# Side-chain replacements in a minibinder against BamE

The binder covers a patch of β-sheet and adjoining loops on Escherichia coli BamE, an outer membrane protein assembly factor. The strands present leucine, methionine, phenylalanine and valine among polar neighbours, and one loop adds an aspartate, a proline and another phenylalanine. Every structure and effect on binding described here comes from computation rather than experiment.

The target sequence is: CSTLERVVYRPDINQGNYLTANDVSKIRVGMTQQQVAYALGTPLMSDPFGTNTWFYVFRQQPGHEGVTQQTLTLTFNSSGVLTNIDNKPALSGN

The starting binder, a helical protein of 66 residues, is: SDEDEAKLRAFYEDAREMIKREPDPHRLVALFDAVVDHIARTRGEKNPRVVALARRYLEELKALAQ

A model of the two together, with the target as the first chain:
């Protein structure tokens, strides 16, 4: 199978592991799904029960601490417009 | 129901395939964890079976990522 099902021509530029805080800082409520995909690439995971919520992970190196991972959860309304941005530390679990 | 569980299973199967090719599988576990949290928040009272299944799949992915 080809990779065309990923839709986009440039997902390797903004893969989850290579997103930076600067890339994330450019995302604003009111952007369309197309604008977000242009800025961050196609999300690796979305809500399996719909297309309203997209998930990204990115690396962050706060100060002199070790590198941490953050998850970015983007919620879109039925018109494909971004309404909520949630950015929180990736949980390590037990 | 059955349709939601089938969608969740397909989603999990895709995640398993991605983990096999991922240089950093913990990244995919973090994403799946975020999805499970979202499912729990949005469907927890309405469909606790789907949430329980999603949590089981998360544990299976964590085991694969080790």
């Amino acid at each position: 199978c080809s990779t065309l099902e990923r839709v986009v021509y440039r997902p390797d530029i903004n893969q989850g592991n290579y997103l930076t805080a600067n890339d994330v800082s450019k995302i604003r409520v009111g952007m369309t799904q197309q604008q977000v995909a242009y800025a961050l690439g196609t999300p690796l995971m979305s809500d399996p029960f719909g297309t309203n919520t997209w998930f990204y992970v990115f690396r962050q190196q706060p100060g002199h601490e070790g590198v941490t991972q953050q998850t970015l959860t983007l919620t879109f309304n039925s018109s494909g417009v971004l309404t909520n941005i949630d950015n929180k530390p990736a949980l390590s679990g037990n | 129901s059955d349709e939601d569980e089938a969608k969740l299973r397909a989603f999990y199967e895709d995640a398993r395939e991605m983990i096999k090719r991922e240089p950093d599988p913990h990244r995919l576990v973090a994403l799946f964890d975020a999805v499970v949290d979202h499912i729990a928040r949005t469907r927890g009272e309405k469909n606790p079976r789907v949430v329980a299944l999603a949590r089981r799949y998360l544990e299976e992915l964590k085991a694969l990522a080790q």

Each step modifies the parent sequence, meaning the best design so far, and is judged against it.

1. The first replacement is arginine 27 to histidine, in binder helix 2, where the arginine lies against target Gly16, Asn17 and Val57. Predicted binding holds steady, and the parent sequence is kept. The histidine retains Val57 and hydrogen-bonds to target Tyr18, apparently trading one set of peripheral contacts for a comparable one.

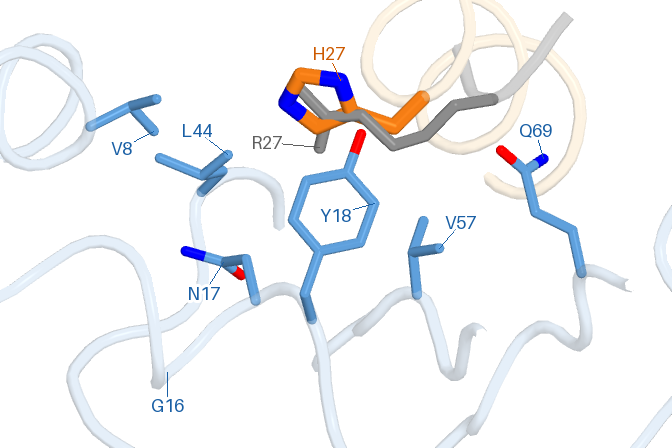
Arginine 27 to histidine, with the old side chain gray, the new one orange, and target residues including Asn17, Tyr18 and Val57 blue. Each close-up shows one of several predicted models, with close polar atoms joined by dashes; the text counts only contacts that most of the models share.

2. Here aspartate 4 to serine, histidine 38 to threonine and arginine 41 to aspartate are examined together. Binder Asp4, in helix 1, touches target Phe49. In helix 2, His38 hydrogen-bonds to target Asp47 and rests on Thr53 and Phe55, while binder Arg41 sits near the like-charged target Lys88. Computed binding is diminished, and the set is dropped. Thr38 keeps only Phe55, Ser4 grazes Phe49, and Asp41 finds no lasting partner. Losing the histidine's reach is a plausible cause, though the replacements cannot be separated.

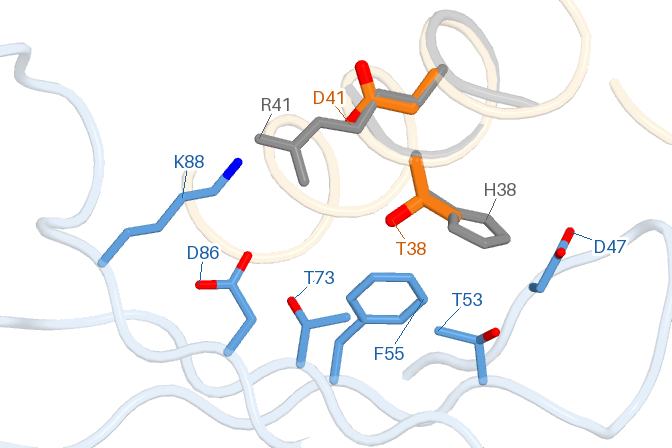
Histidine 38 to threonine and arginine 41 to aspartate, with target Asp47, Thr53, Phe55 and Lys88.

3. Alanine 30 to isoleucine enlarges a helix 2 residue that only brushes target Gln69, Thr71 and Ala90. With this replacement the complex is expected to be more stable, and the variant becomes the parent sequence. The isoleucine settles against Gln69, probably filling space that a methyl group leaves open.

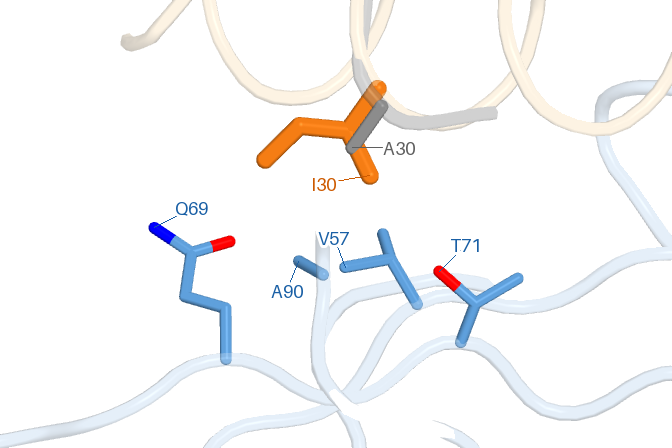
Alanine 30 to isoleucine, with target Val57, Gln69, Thr71 and Ala90.

4. Arginine 41 to glutamine removes the binder's positive charge beside target Lys88. In the model this looks like a wash, so the arginine stays. The glutamine hardly reaches the lysine, and I infer that any repulsion there costs little.

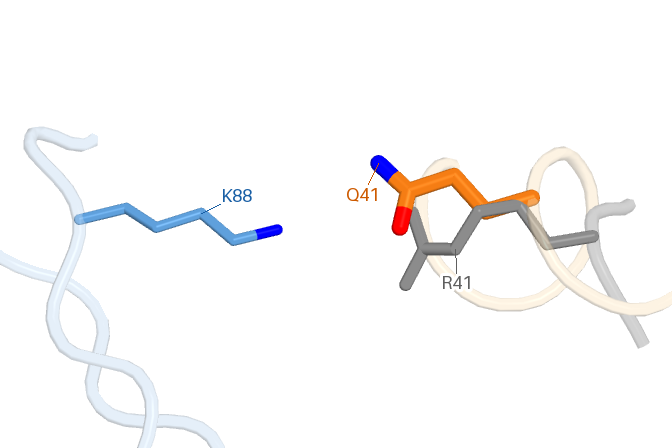
Arginine 41 to glutamine, beside target Lys88.

5. Valine 50 to isoleucine adds a carbon to a helix 3 residue that contacts target Phe49. The variant is predicted to bind slightly better and is carried forward. Ile50 meets the same ring, perhaps fitting a little more snugly against it.

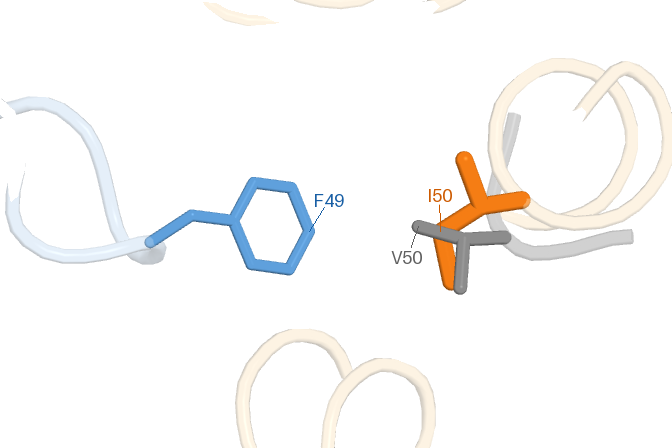
Valine 50 to isoleucine, beside target Phe49.

6. This step combines leucine 8 to valine, proline 23 to tyrosine and leucine 31 to tyrosine. In the binder, Leu8 of helix 1 touches target Phe49, the loop residue Pro23 skims target Tyr18, and Leu31 of helix 2 sits on target Leu44, Met45, Phe55, Tyr56 and Val57. The resulting binder is predicted to grip far less firmly and is discarded. Tyr31 hydrogen-bonds to the backbone of Met45 and Phe55, yet binder Met18 and Phe32 both lose target Met45. Val8 keeps its partner, and Tyr23 makes only glancing contacts. I suspect the ring at position 31 disturbs the surrounding packing, although this step alone cannot show that.

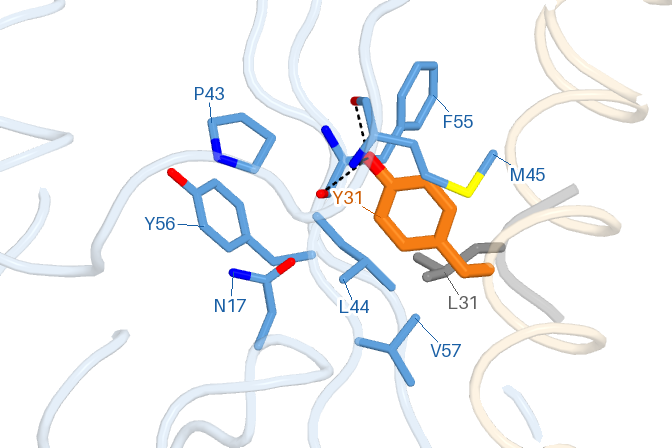
Leucine 31 to tyrosine, with target Leu44, Met45, Phe55, Tyr56 and Val57.

7. Next come lysine 7 to arginine, histidine 26 to glutamate and leucine 31 to alanine. Binder Lys7, in helix 1, lies on target Phe49; in helix 2, His26 has no regular partner and Leu31 covers the target's sheet. Modelled binding holds level, and none of the three is kept. Ala31 touches only target Leu44 and Met45, while Arg7 adds a salt bridge to target Glu5 and Glu26 reaches target Val67. Either the leucine's extra contacts are dispensable or the other changes make up for them.

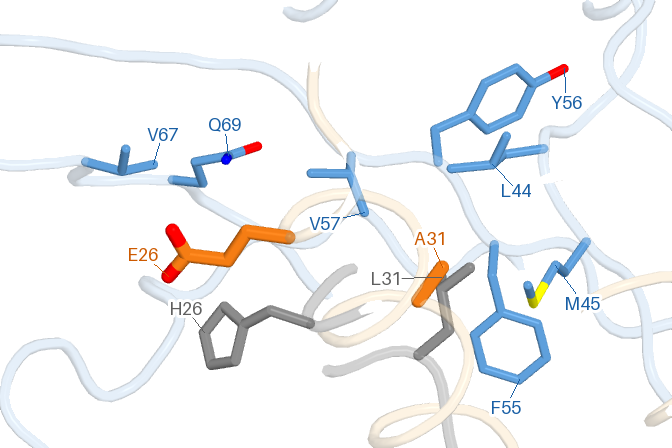
Leucine 31 to alanine and histidine 26 to glutamate, with target Leu44, Met45, Phe55 and Val67.

8. Here leucine 31 to tryptophan is examined alone, at the same site over the target strands bearing Met45 and Phe55. Predicted binding is greatly diminished, and the parent sequence stands. The indole contacts target Met45, Phe55 and Val57 but not Leu44 or Tyr56, and binder Phe11 and Phe32 come off Met45. The likely reading is that so large a ring keeps its neighbours from seating properly.

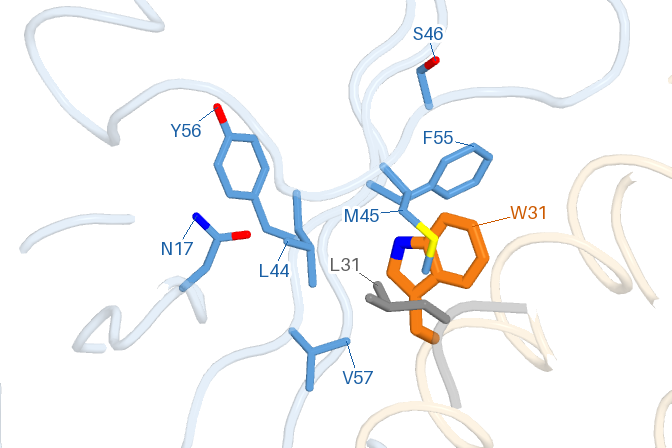
Leucine 31 to tryptophan, with target Leu44, Met45, Phe55 and Val57.

9. Alanine 15 to valine and methionine 18 to arginine, both in helix 1, accompany leucine 31 to alanine. Binder Ala15 scarcely reaches target Met45, which binder Met18 and Leu31 both contact. With all three, the complex is expected to be more stable, and this becomes the parent sequence. Val15 now rests on Met45, Arg18 hydrogen-bonds to the backbone of target Leu44, and Ala31 touches both residues. Binder Arg27 and Leu28 also gain Leu44. Since Ala31 brings no net gain in step 7, the helix 1 replacements may be contributing, alone or in concert with it.

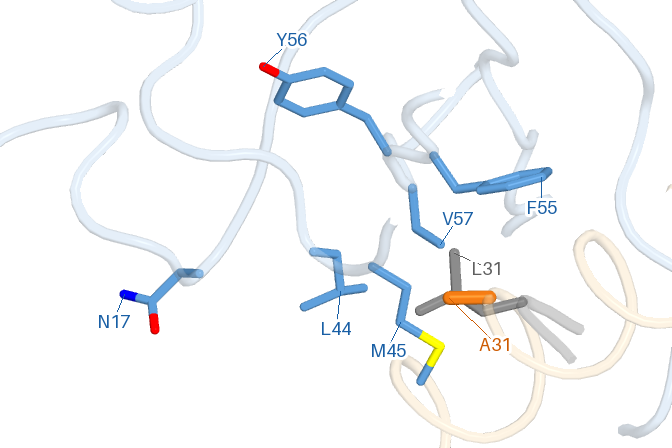
Leucine 31 to alanine, with target Leu44, Met45, Phe55 and Val57.

10. Lysine 46 to glutamate reverses a charge in helix 2, at a position with no persistent target contact. The calculation makes it a draw, and the lysine is retained. The glutamate also stays clear of the target, which probably explains the indifference despite some shifted contacts elsewhere.

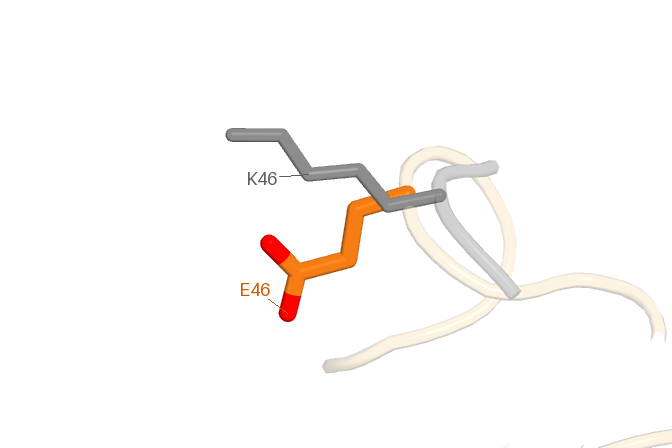
Lysine 46 to glutamate, with no target residue near enough to draw.

11. Phenylalanine 32 to valine shrinks a helix 2 side chain that leans on target Met45. The variant is predicted to bind about as well and is not adopted. Valine still reaches Met45, suggesting that this contact does not need an aromatic ring.

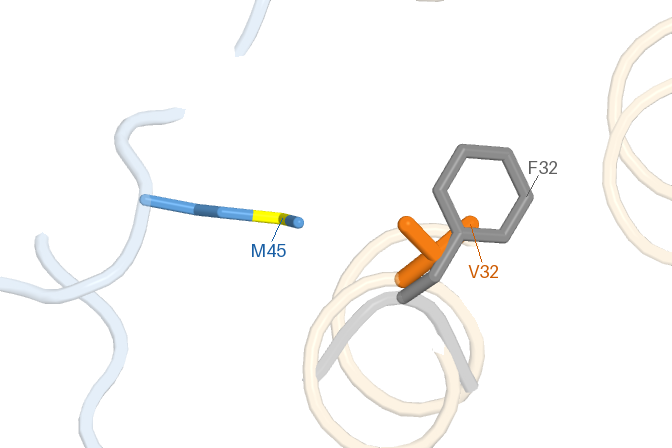
Phenylalanine 32 to valine, beside target Met45.

12. Phenylalanine 11 to histidine alters a helix 1 ring lying against target Met45 and Pro48. It yields a binder with much the same modelled grip, so the phenylalanine stays. The histidine keeps both contacts, presumably because a flat polar ring can cover similar ground. Binder His38 loses its hydrogen bond to target Asp47 without evident net cost.

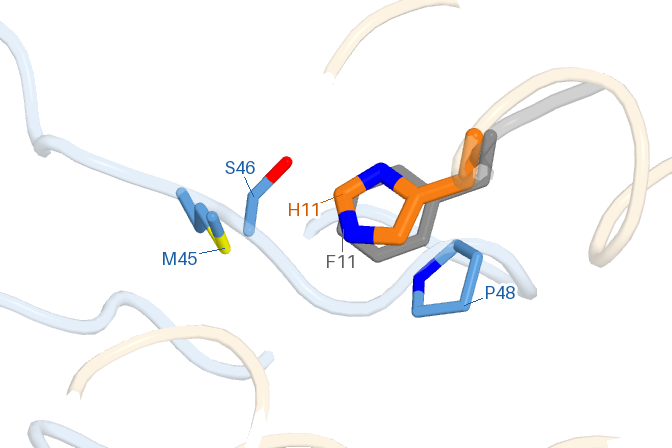
Phenylalanine 11 to histidine, with target Met45, Ser46 and Pro48.

13. Isoleucine 30 to alanine reverses step 3, removing a side chain that now contacts target Val57, Gln69 and Ala90. Predicted binding holds steady, and Ile30 remains in the parent sequence. The alanine keeps only Val57, while binder Glu22 gains a hydrogen bond to target Tyr18 and binder Asp24 a salt bridge to target Arg59. These may compensate, or the isoleucine may matter less after step 9; the contacts do not settle it.

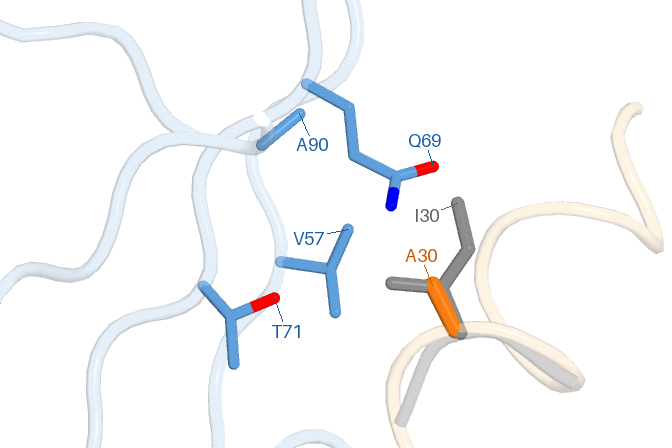
Isoleucine 30 to alanine, with target Val57, Gln69, Thr71 and Ala90.

14. Here valine 35 to leucine is examined, at a helix 2 position touching target Met45, Pro48 and Phe55. Computed binding is essentially unaffected, and the valine is kept. The leucine exchanges Met45 for target Asp47 while holding the others, which looks like an even trade.

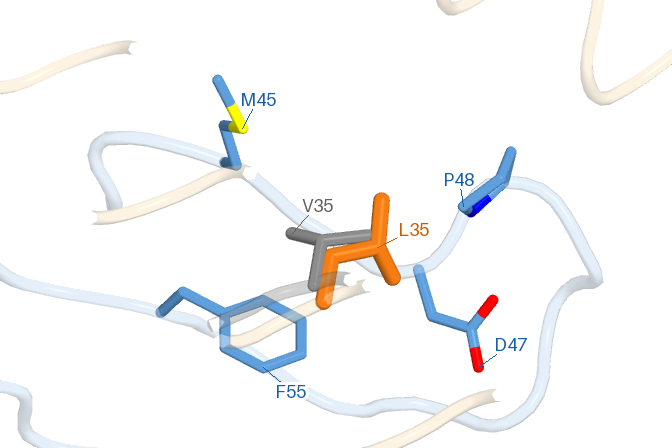
Valine 35 to leucine, with target Met45, Asp47, Pro48 and Phe55.

15. This step joins aspartate 4 to tyrosine, arginine 27 to threonine and alanine 34 to asparagine. Binder Asp4 touches target Phe49, Arg27 hydrogen-bonds to the backbone of target Gly16 and lies on Leu44, and Ala34 in helix 2 meets target Phe55 and Thr71. The complex is expected to be about as stable as before, so the parent sequence is unchanged. Tyr4 and Asn34 keep their predecessors' partners, and Thr27 moves to target Val57. The bond from binder His38 to target Asp47 lapses, perhaps offset by a salt bridge from binder Asp24 to target Arg59.

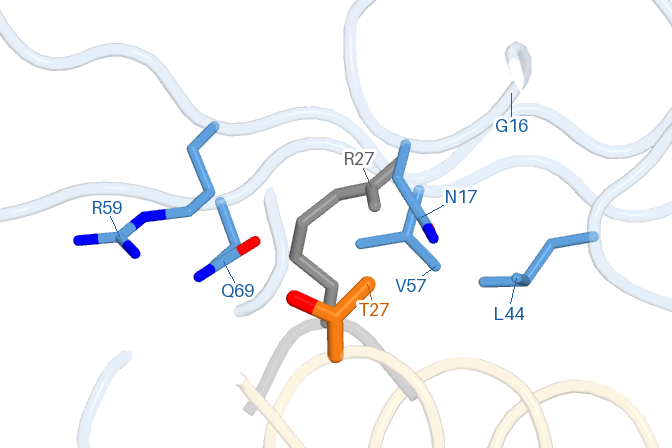
Arginine 27 to threonine, with target Gly16, Leu44, Val57 and Arg59.

The best design overall is the one from step 9, which differs from the start by Val15, Arg18, Ile30, Ala31 and Ile50. It is predicted to bind far better than the starting binder, with moderate confidence in the modelled interface.

Its sequence is: SDEDEAKLRAFYEDVRERIKREPDPHRLVIAFDAVVDHIARTRGEKNPRIVALARRYLEELKALAQ

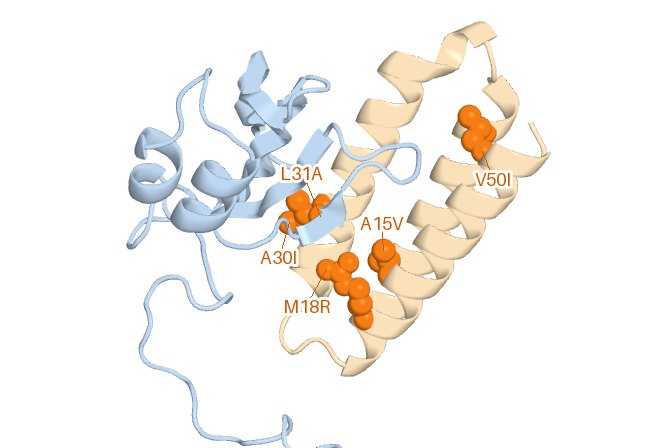
The whole final complex, with BamE pale blue, the binder pale orange, and side chains that differ from the start as orange spheres.

The predictions favor a binder that lays helix 2 across BamE's sheet and surrounds target Met45 with mostly nonpolar side chains, from binder positions 11, 15, 28, 31, 32 and 35. Histidine at 11, valine at 32 and leucine at 35 are each tolerated. Position 31 suits alanine or leucine, and the best combination pairs Ala31 with Val15 on target Met45 and Arg18 bonded to the backbone of target Leu44.

Target Phe49 is covered by binder positions 4, 7, 8, 39, 43 and 50, with isoleucine slightly preferred to valine at 50. Isoleucine at binder position 30 helps in one background and is dispensable in another. Binder His38 seems worth keeping over target Thr53 and Phe55, although it is never replaced alone and its hydrogen bond appears optional. Changing the charge at binder position 27, 41 or 46 alone brings no predicted gain. The thing to avoid is a large aromatic residue at position 31, clearly so for tryptophan and probably for tyrosine.